Nanobody design against a mycobacterial DUF4145 protein

A glycine set in a helix, offering bare backbone among bulkier neighbors, marked the binding site on this DUF4145 domain-containing protein from Mycobacteriaceae. All structures and binding effects described here came from computation, not from measurement.

Target sequence: MTEESTRSKMPISYSELALLEPKAAVLLMFNHLEGLLKRSFKHQYPDERQPDNVAALTKKLVSKGVIDARLKGRLDDLRERRNRIAHDDPRVTHQEADHYFNSLGDALHELTHTSLYR

Starting nanobody: EVQLVESGGGLVQAGGSLRLSCAASGRTFGIYDMGWFRQAPGKERTFVARIFIFNDVTYYADSVKGRFTISRDNAKNTVYLQMNSLKPEDTAIYYCAAINPFSSSDRVDYWGQGTQVTVSS

Folding the sequences together gives this model.
């Protein structure tokens, strides 16, 4: 039985979470990106109906010219990977979770160059 | 364009206190972890403190734990570093950093220009 204080401590970074709980890290990190996108959309377009999910949100951002089809494709791939892990994949290595993190990070960085965050 | 501007550095006696501020432009403040790094003369830039965007958990380098406190004010888009019990070893240029919350390598996407802290004995 591990000591409660050691087991309950939150990791410093998502890379540490990937070492400890790779599947949970992927699920958590995508949910955080989704939350960031929803808040940013509401801030930029306060008079528009908030899209219900990230797929609808990214489709709307393309129609507004905020992101291009390439960035939407990247975001869609990240969402679909999360969905497969949540439903079907019983194992995720920490290396796979690290790759997912860096792909999310790259997508975030690209988003910061769009009108959504300027 | 993303800009981070530090302030609050200066000369202080050992045992004293300083509070550093970092103002972030645009909406990047609400999407990045924020952190502080420092670079002593002739040395590499090293980690000091980080505050996570999603849960406000804070982490510190061992050399500053218990003496420094990182915090943020979302209304002012500002992150702070409260530095107490300062030592000559804390003398450095302090840099504000926007740390990618998703990077496995704790990648810094944006740096400030730095503010000098000098602790005299």
């Amino acid at each position: 039985m591990t000591e409660e204080s050691t087991r309950s401590k939150m990791p410093i970074s998502y890379s540490e979470l990937a070492l400890l709980e790779p599947k949970a890290a992927v699920l958590l990190m995508f949910n955080h990106l989704e939350g960031l996108l929803k808040r940013s959309f509401k801030h930029q377009y306060p008079d528009e109906r908030q899209p219900d999910n990230v797929a609808a949100l990214t489709k709307k951002l393309v129609s507004k010219g905020v992101i291009d089809a390439r960035l939407k494709g990247r975001l869609d791939d990240l969402r679909e990977r999360r969905n497969r892990i949540a439903h079907d994949d019983p194992r995720v290595t920490h290396q796979e979770a690290d790759h997912y993190f860096n792909s999310l990070g790259d997508a975030l960085h690209e988003l910061t160059h769009t009108s959504l965050y300027r | 364009e993303v800009q981070l501007v530090e302030s609050g550095g200066g000369l202080v006696q050992a045992g004293g206190s300083l509070r550093l501020s970092c103002a972030a432009s645009g909406r990047t403040f609400g999407i990045y972890d924020m952190g502080w790094f420092r670079q002593a003369p002739g040395k590499e830039r090293t980690f000091v403190a980080r505050i996570f965007i999603f849960n406000d958990v804070t982490y510190y380098a061992d050399s500053v734990k218990g003496r420094f406190t990182i915090s943020r004010d979302n209304a002012k888009n500002t992150v702070y570093l409260q530095m107490n019990s300062l030592k000559p070893e804390d003398t450095a240029i302090y840099y504000c950093a926007a740390i990618n919350p998703f990077s496995s390598s704790d990648r810094v996407d944006y740096w400030g220009q730095g503010t000098q802290v000098t602790v005299s004995s």

Numbering runs sequentially along each chain, without an antibody numbering scheme. That glycine was the target's G105, and the binder's CDR3 lay against it. Every change was made in the binder and compared with the parent sequence, meaning the best design up to that point.

1. What S104A and D109S together did to predicted binding was reduce it greatly. In CDR3, the backbone of S104 had hydrogen-bonded to the target's S15 and N102, while D109 had rested against the target's H109 and hydrogen-bonded to it. The variant could not be placed reliably, and this trial alone could not separate the changes. Both were dropped.

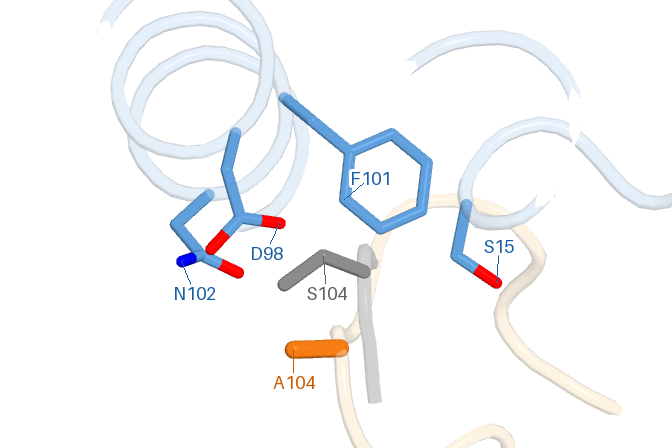
S104A near target S15, D98, F101 and N102, with the old side chain gray, the new one orange and target residues blue. Here and below, any dashes link polar atoms that lie close in one sampled model; the text counts only contacts that most of the models share.

2. R27K, set against the parent sequence, was predicted to be equivalent. This CDR1 arginine had contacted the target's H43 and Y117 and hydrogen-bonded to Q44 and the L116 backbone. Lysine kept Q44 and Y117 and reached the backbone of R118 instead, suggesting that either long, basic side chain could serve. Arginine stayed.

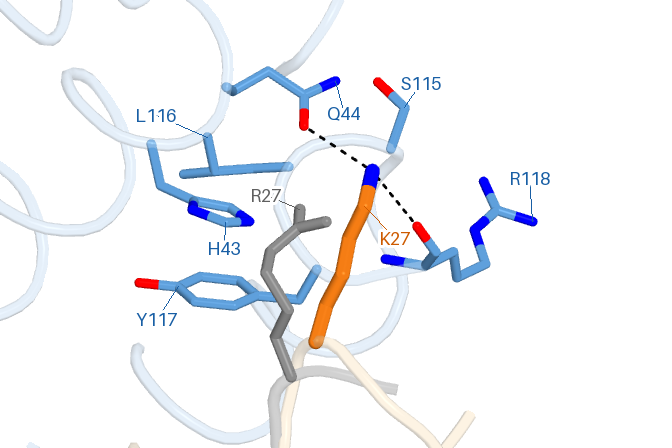
R27K beside target H43, Q44 and S115 through R118.

3. With F52W and F102W in place, the binder was expected to bind far worse. F52 in CDR2 had touched the target's I12, and F102 in CDR3 had filled a largely hydrophobic pocket of target M29, H32, L33, L36, L104, G105 and L108. No dependable pose emerged. Tryptophan may have been too bulky at either position, and neither change was kept.

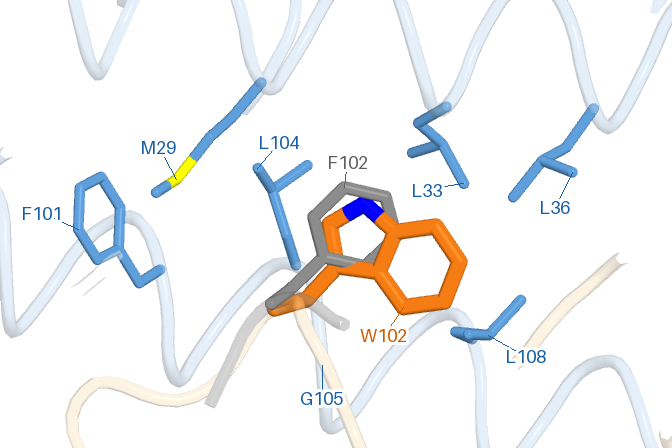
F102W superimposed on the parent's pose, among target M29, L33, L36, G105 and L108.

4. The modelled effect of F102L on binding was to reduce it. Leucine still met the target's M29, L33, L104 and L108, but lost H32, L36 and G105. Being hydrophobic was apparently not enough, and the broad ring seemed necessary to span the pocket. Phenylalanine stayed.

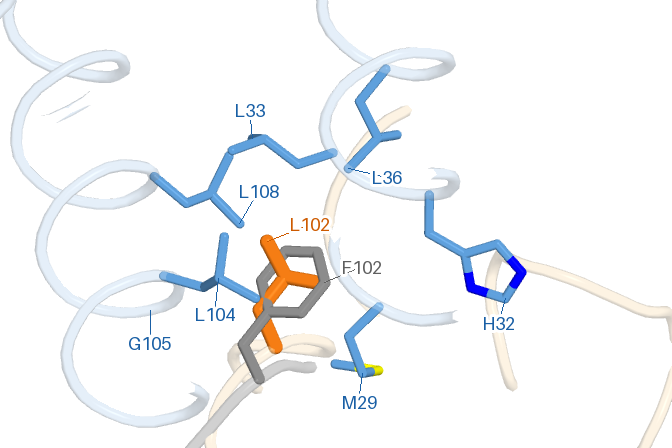
F102L among target M29, H32, L33, L36, L104, G105 and L108.

5. N100L with F102Y was computed to bind far worse than the parent sequence. N100, in CDR3, had lain against the target's G105 and hydrogen-bonded to its backbone. Leucine's side chain could not make that bond, and tyrosine brought a hydroxyl to a greasy pocket. Either might explain why no convincing complex formed, and both were discarded.

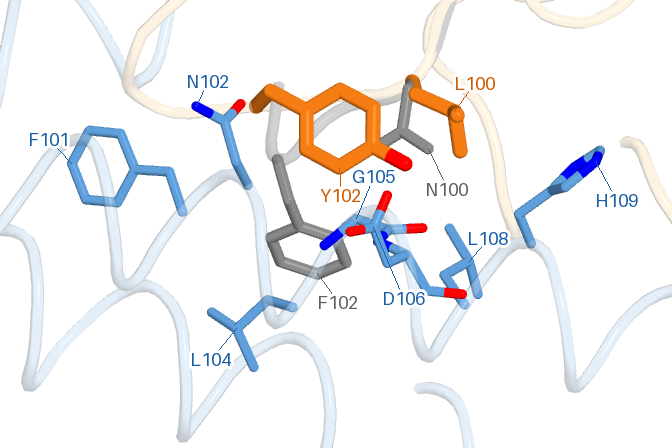
N100L and F102Y superimposed on the parent's pose, near target F101, L104, G105 and L108.

6. Carrying R107P, the binder was predicted to hold the target far more weakly. This CDR3 arginine had formed a salt bridge with the target's D106 and a hydrogen bond to the G105 backbone. Proline could supply neither and may also have distorted the loop. The pose became uncertain, and the change was rejected.

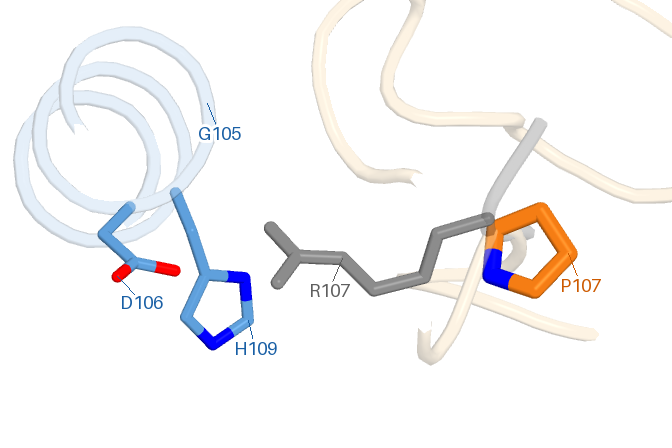
R107P near target G105, D106 and H109.

7. What I31M did to predicted binding was essentially nothing. In CDR1, isoleucine had touched the target's L36 and Y117, whereas methionine touched L108, T112 and Y117. The binder's R27 meanwhile lost its bonds to target Q44 and L116. The patch seemed to accept another nonpolar shape without rewarding it, so isoleucine stayed.

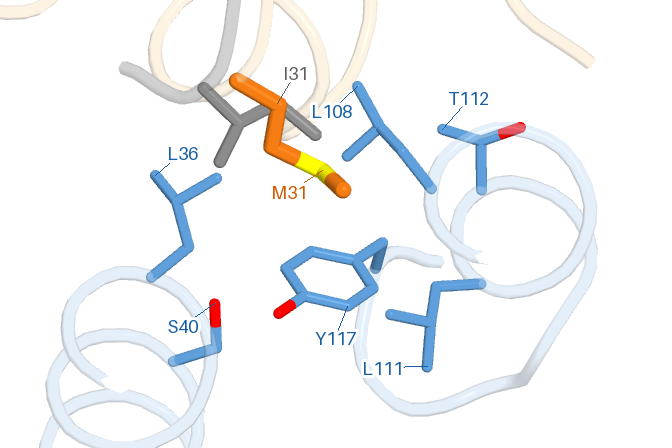
I31M among target L36, L108, T112 and Y117.

8. G30S came out level with the parent sequence in predicted binding. This CDR1 glycine had only grazed the target's L36 and R39, and serine merely brushed L36, probably being too short to do more. Elsewhere, the binder's R27 exchanged hydrogen-bond partners, and its R107 lost the bond to target G105. The change was not adopted.

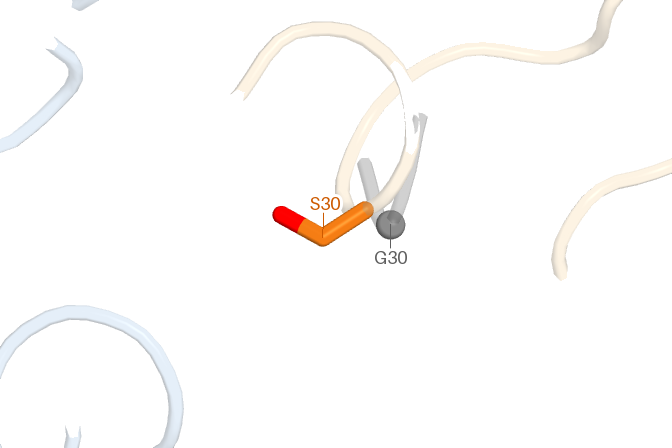
G30S, with no target residue near enough to draw.

9. With R107N in place, the binder was expected to bind far worse, and no trustworthy pose was found. Asparagine could donate hydrogen bonds but lacked arginine's reach and charge. Taken with the proline result, this suggested that the salt bridge to target D106 mattered, particularly as the bond to G105 had disappeared harmlessly in trial 8. Arginine was retained.

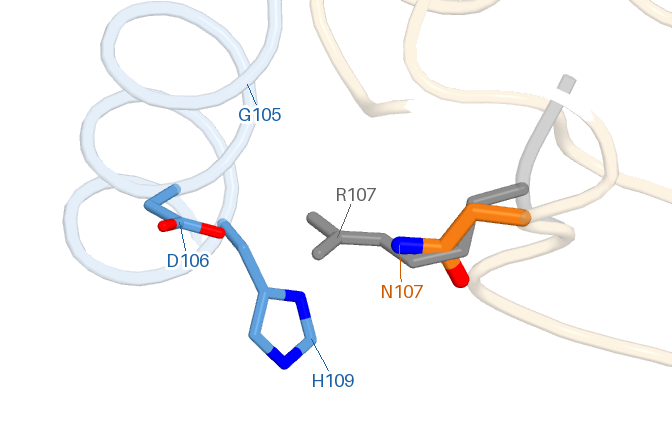
R107N superimposed on the parent's pose, near target G105, D106 and H109.

10. S104A alone did essentially nothing to modelled binding. Alanine kept the backbone bond to the target's S15, lost that to N102 and touched D98, while the binder's R27 and R107 shed some hydrogen bonds. The serine hydroxyl thus looked dispensable, which pointed to D109S, alone or in combination, as the problem in trial 1. The parent sequence stood.

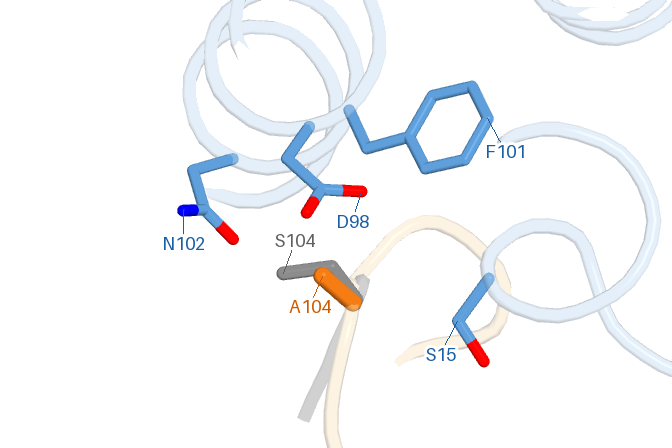
S104A near target S15, D98, F101 and N102.

11. G30L was predicted to bind better than the parent sequence. Where glycine and serine had scarcely reached the target, leucine settled against its S40, H43 and Y117, probably burying surface that had been left open. The binder's R27 also gained bonds to the backbone of target S115 and Y117, and its I31 shifted from target L36 to L108. G30L was carried forward.

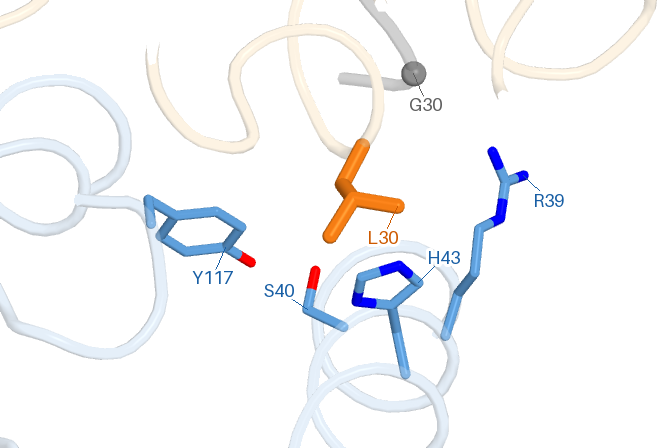
G30L beside target R39, S40, H43 and Y117.

12. With F102D, the binder was expected to bind far worse. The ring had been enclosed by the target's M29, L33, L36, L104, L108 and neighbors, and the aspartate variant had no credible pose. Burying a short, charged group there would presumably have cost hydration while leaving the pocket underfilled. The change was discarded.

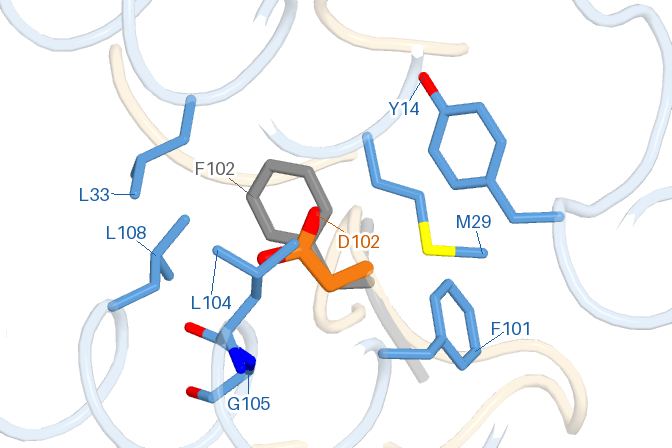
F102D superimposed on the parent's pose, among target Y14, M29, L33, L104 and L108.

13. The computed effect of S103Y on binding was negligible. This CDR3 serine had just skimmed the target's N102. Tyrosine lay along N102, G105 and D106 and hydrogen-bonded to D106, so the contacts did not explain the lack of gain. Serine stayed.

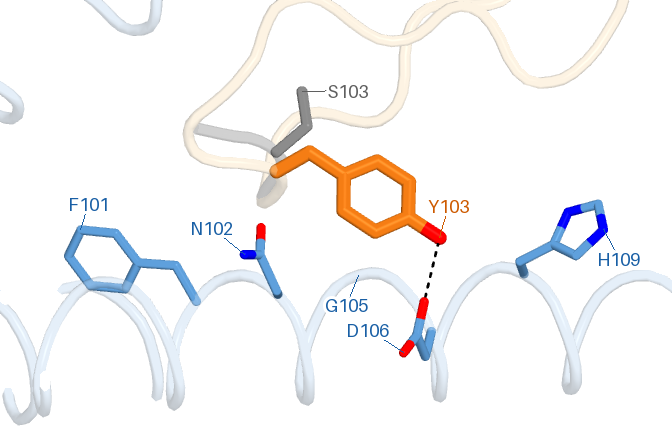
S103Y near target F101, N102, G105, D106 and H109.

14. I31K, relative to the parent sequence, was far worse in predicted binding. Isoleucine had been sitting against the target's L108 and Y117, and with lysine the complex could not be modelled with confidence. Because the similarly long methionine had been tolerated, charge on a nonpolar patch was the likelier cause. Lysine was rejected.

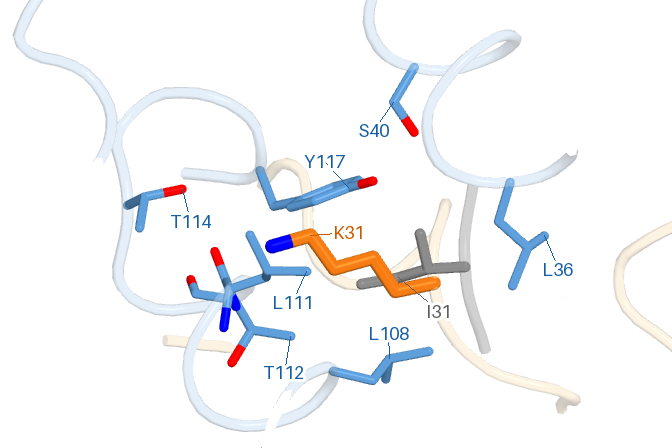
I31K superimposed on the parent's pose, among target L36, L108, T112 and Y117.

15. With T28I in place, the binder was predicted to bind better. This CDR1 threonine had made no lasting contact, but isoleucine leaned on the target's T112, plausibly extending the loop's nonpolar footprint. Elsewhere, the binder's I31 regained target L36 as its I53 lost it, and its V57 met target P11. T28I joined G30L in the parent sequence.

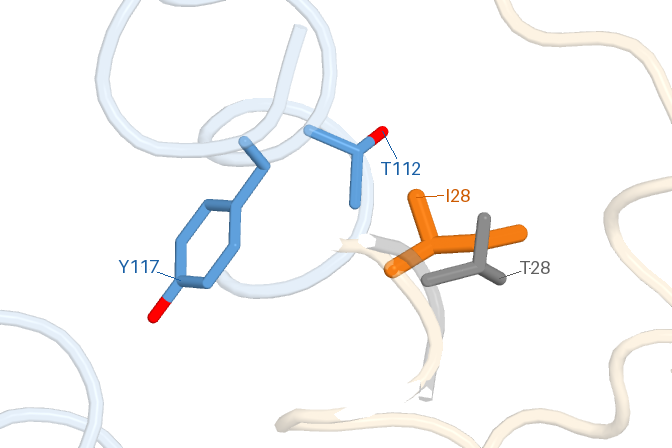
T28I beside target T112 and Y117.

16. What F29I and S104G did to predicted binding was next to nothing. F29 in CDR1 had only grazed the target's R39, and isoleucine made no consistent contact. At binder position 104, glycine gave up serine's hydrogen bonds to target S15 and N102 and its packing against F101. As with alanine, serine seemed expendable, although the paired changes could have offset each other. Neither was kept.

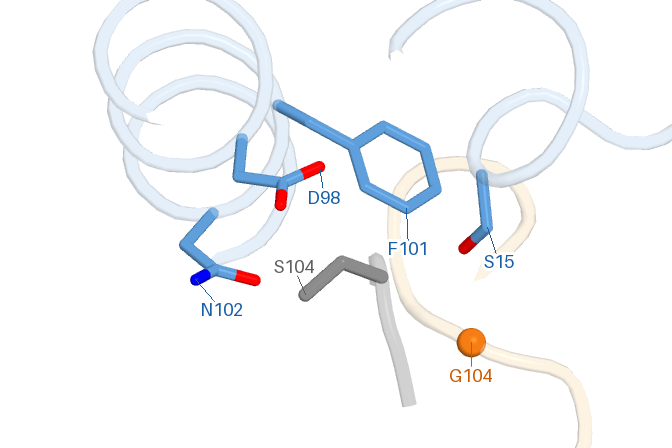
S104G near target S15, D98, F101 and N102.

17. I31V with Y59F was computed to bind better than the parent sequence. Valine kept the target's L36, L108 and Y117 but let go of T112. In CDR2, Y59 had touched the target's M10, whereas phenylalanine found no regular partner. The binder's S104 also lost its bond to target S15. These losses did not explain the gain, and neither change could be credited alone. Both were kept.

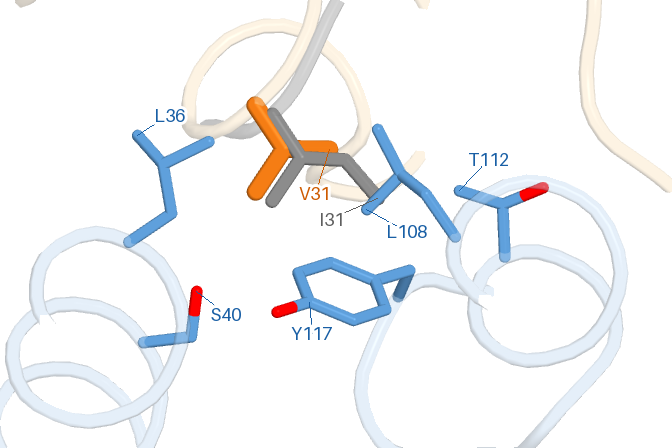
I31V among target L36, S40, L108, T112 and Y117.

The best design overall carried T28I, G30L, I31V and Y59F. It had a confidently modelled interface and was predicted to bind far better than the starting nanobody.

Final sequence: EVQLVESGGGLVQAGGSLRLSCAASGRIFLVYDMGWFRQAPGKERTFVARIFIFNDVTFYADSVKGRFTISRDNAKNTVYLQMNSLKPEDTAIYYCAAINPFSSSDRVDYWGQGTQVTVSS

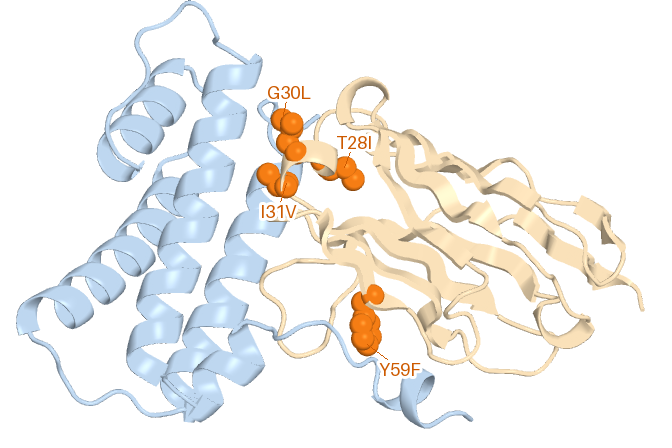
The final complex, with the target pale blue, the binder pale orange and side chains that differ from the start as orange spheres.

The predictions favored a binder anchored by CDR3, with phenylalanine at 102 in the target's pocket around L33, L36 and L108, and arginine at 107 paired with target D106. The binder's N100 against target G105 and its D109 against target H109 also seemed worth keeping, though neither was changed alone.

In CDR1, they favored nonpolar coverage: isoleucine at 28 on target T112, leucine at 30 against target S40 and H43, and a hydrophobic residue at 31 facing target L36, L108 and Y117. Binder position 27 accepted arginine or lysine, and positions 103 and 104 tolerated the changes tried.

The predictions disfavored lysine at binder position 31, aspartate or leucine at 102, and proline or asparagine at 107. Larger rings at 102 were also suspect, but were tried only alongside other changes.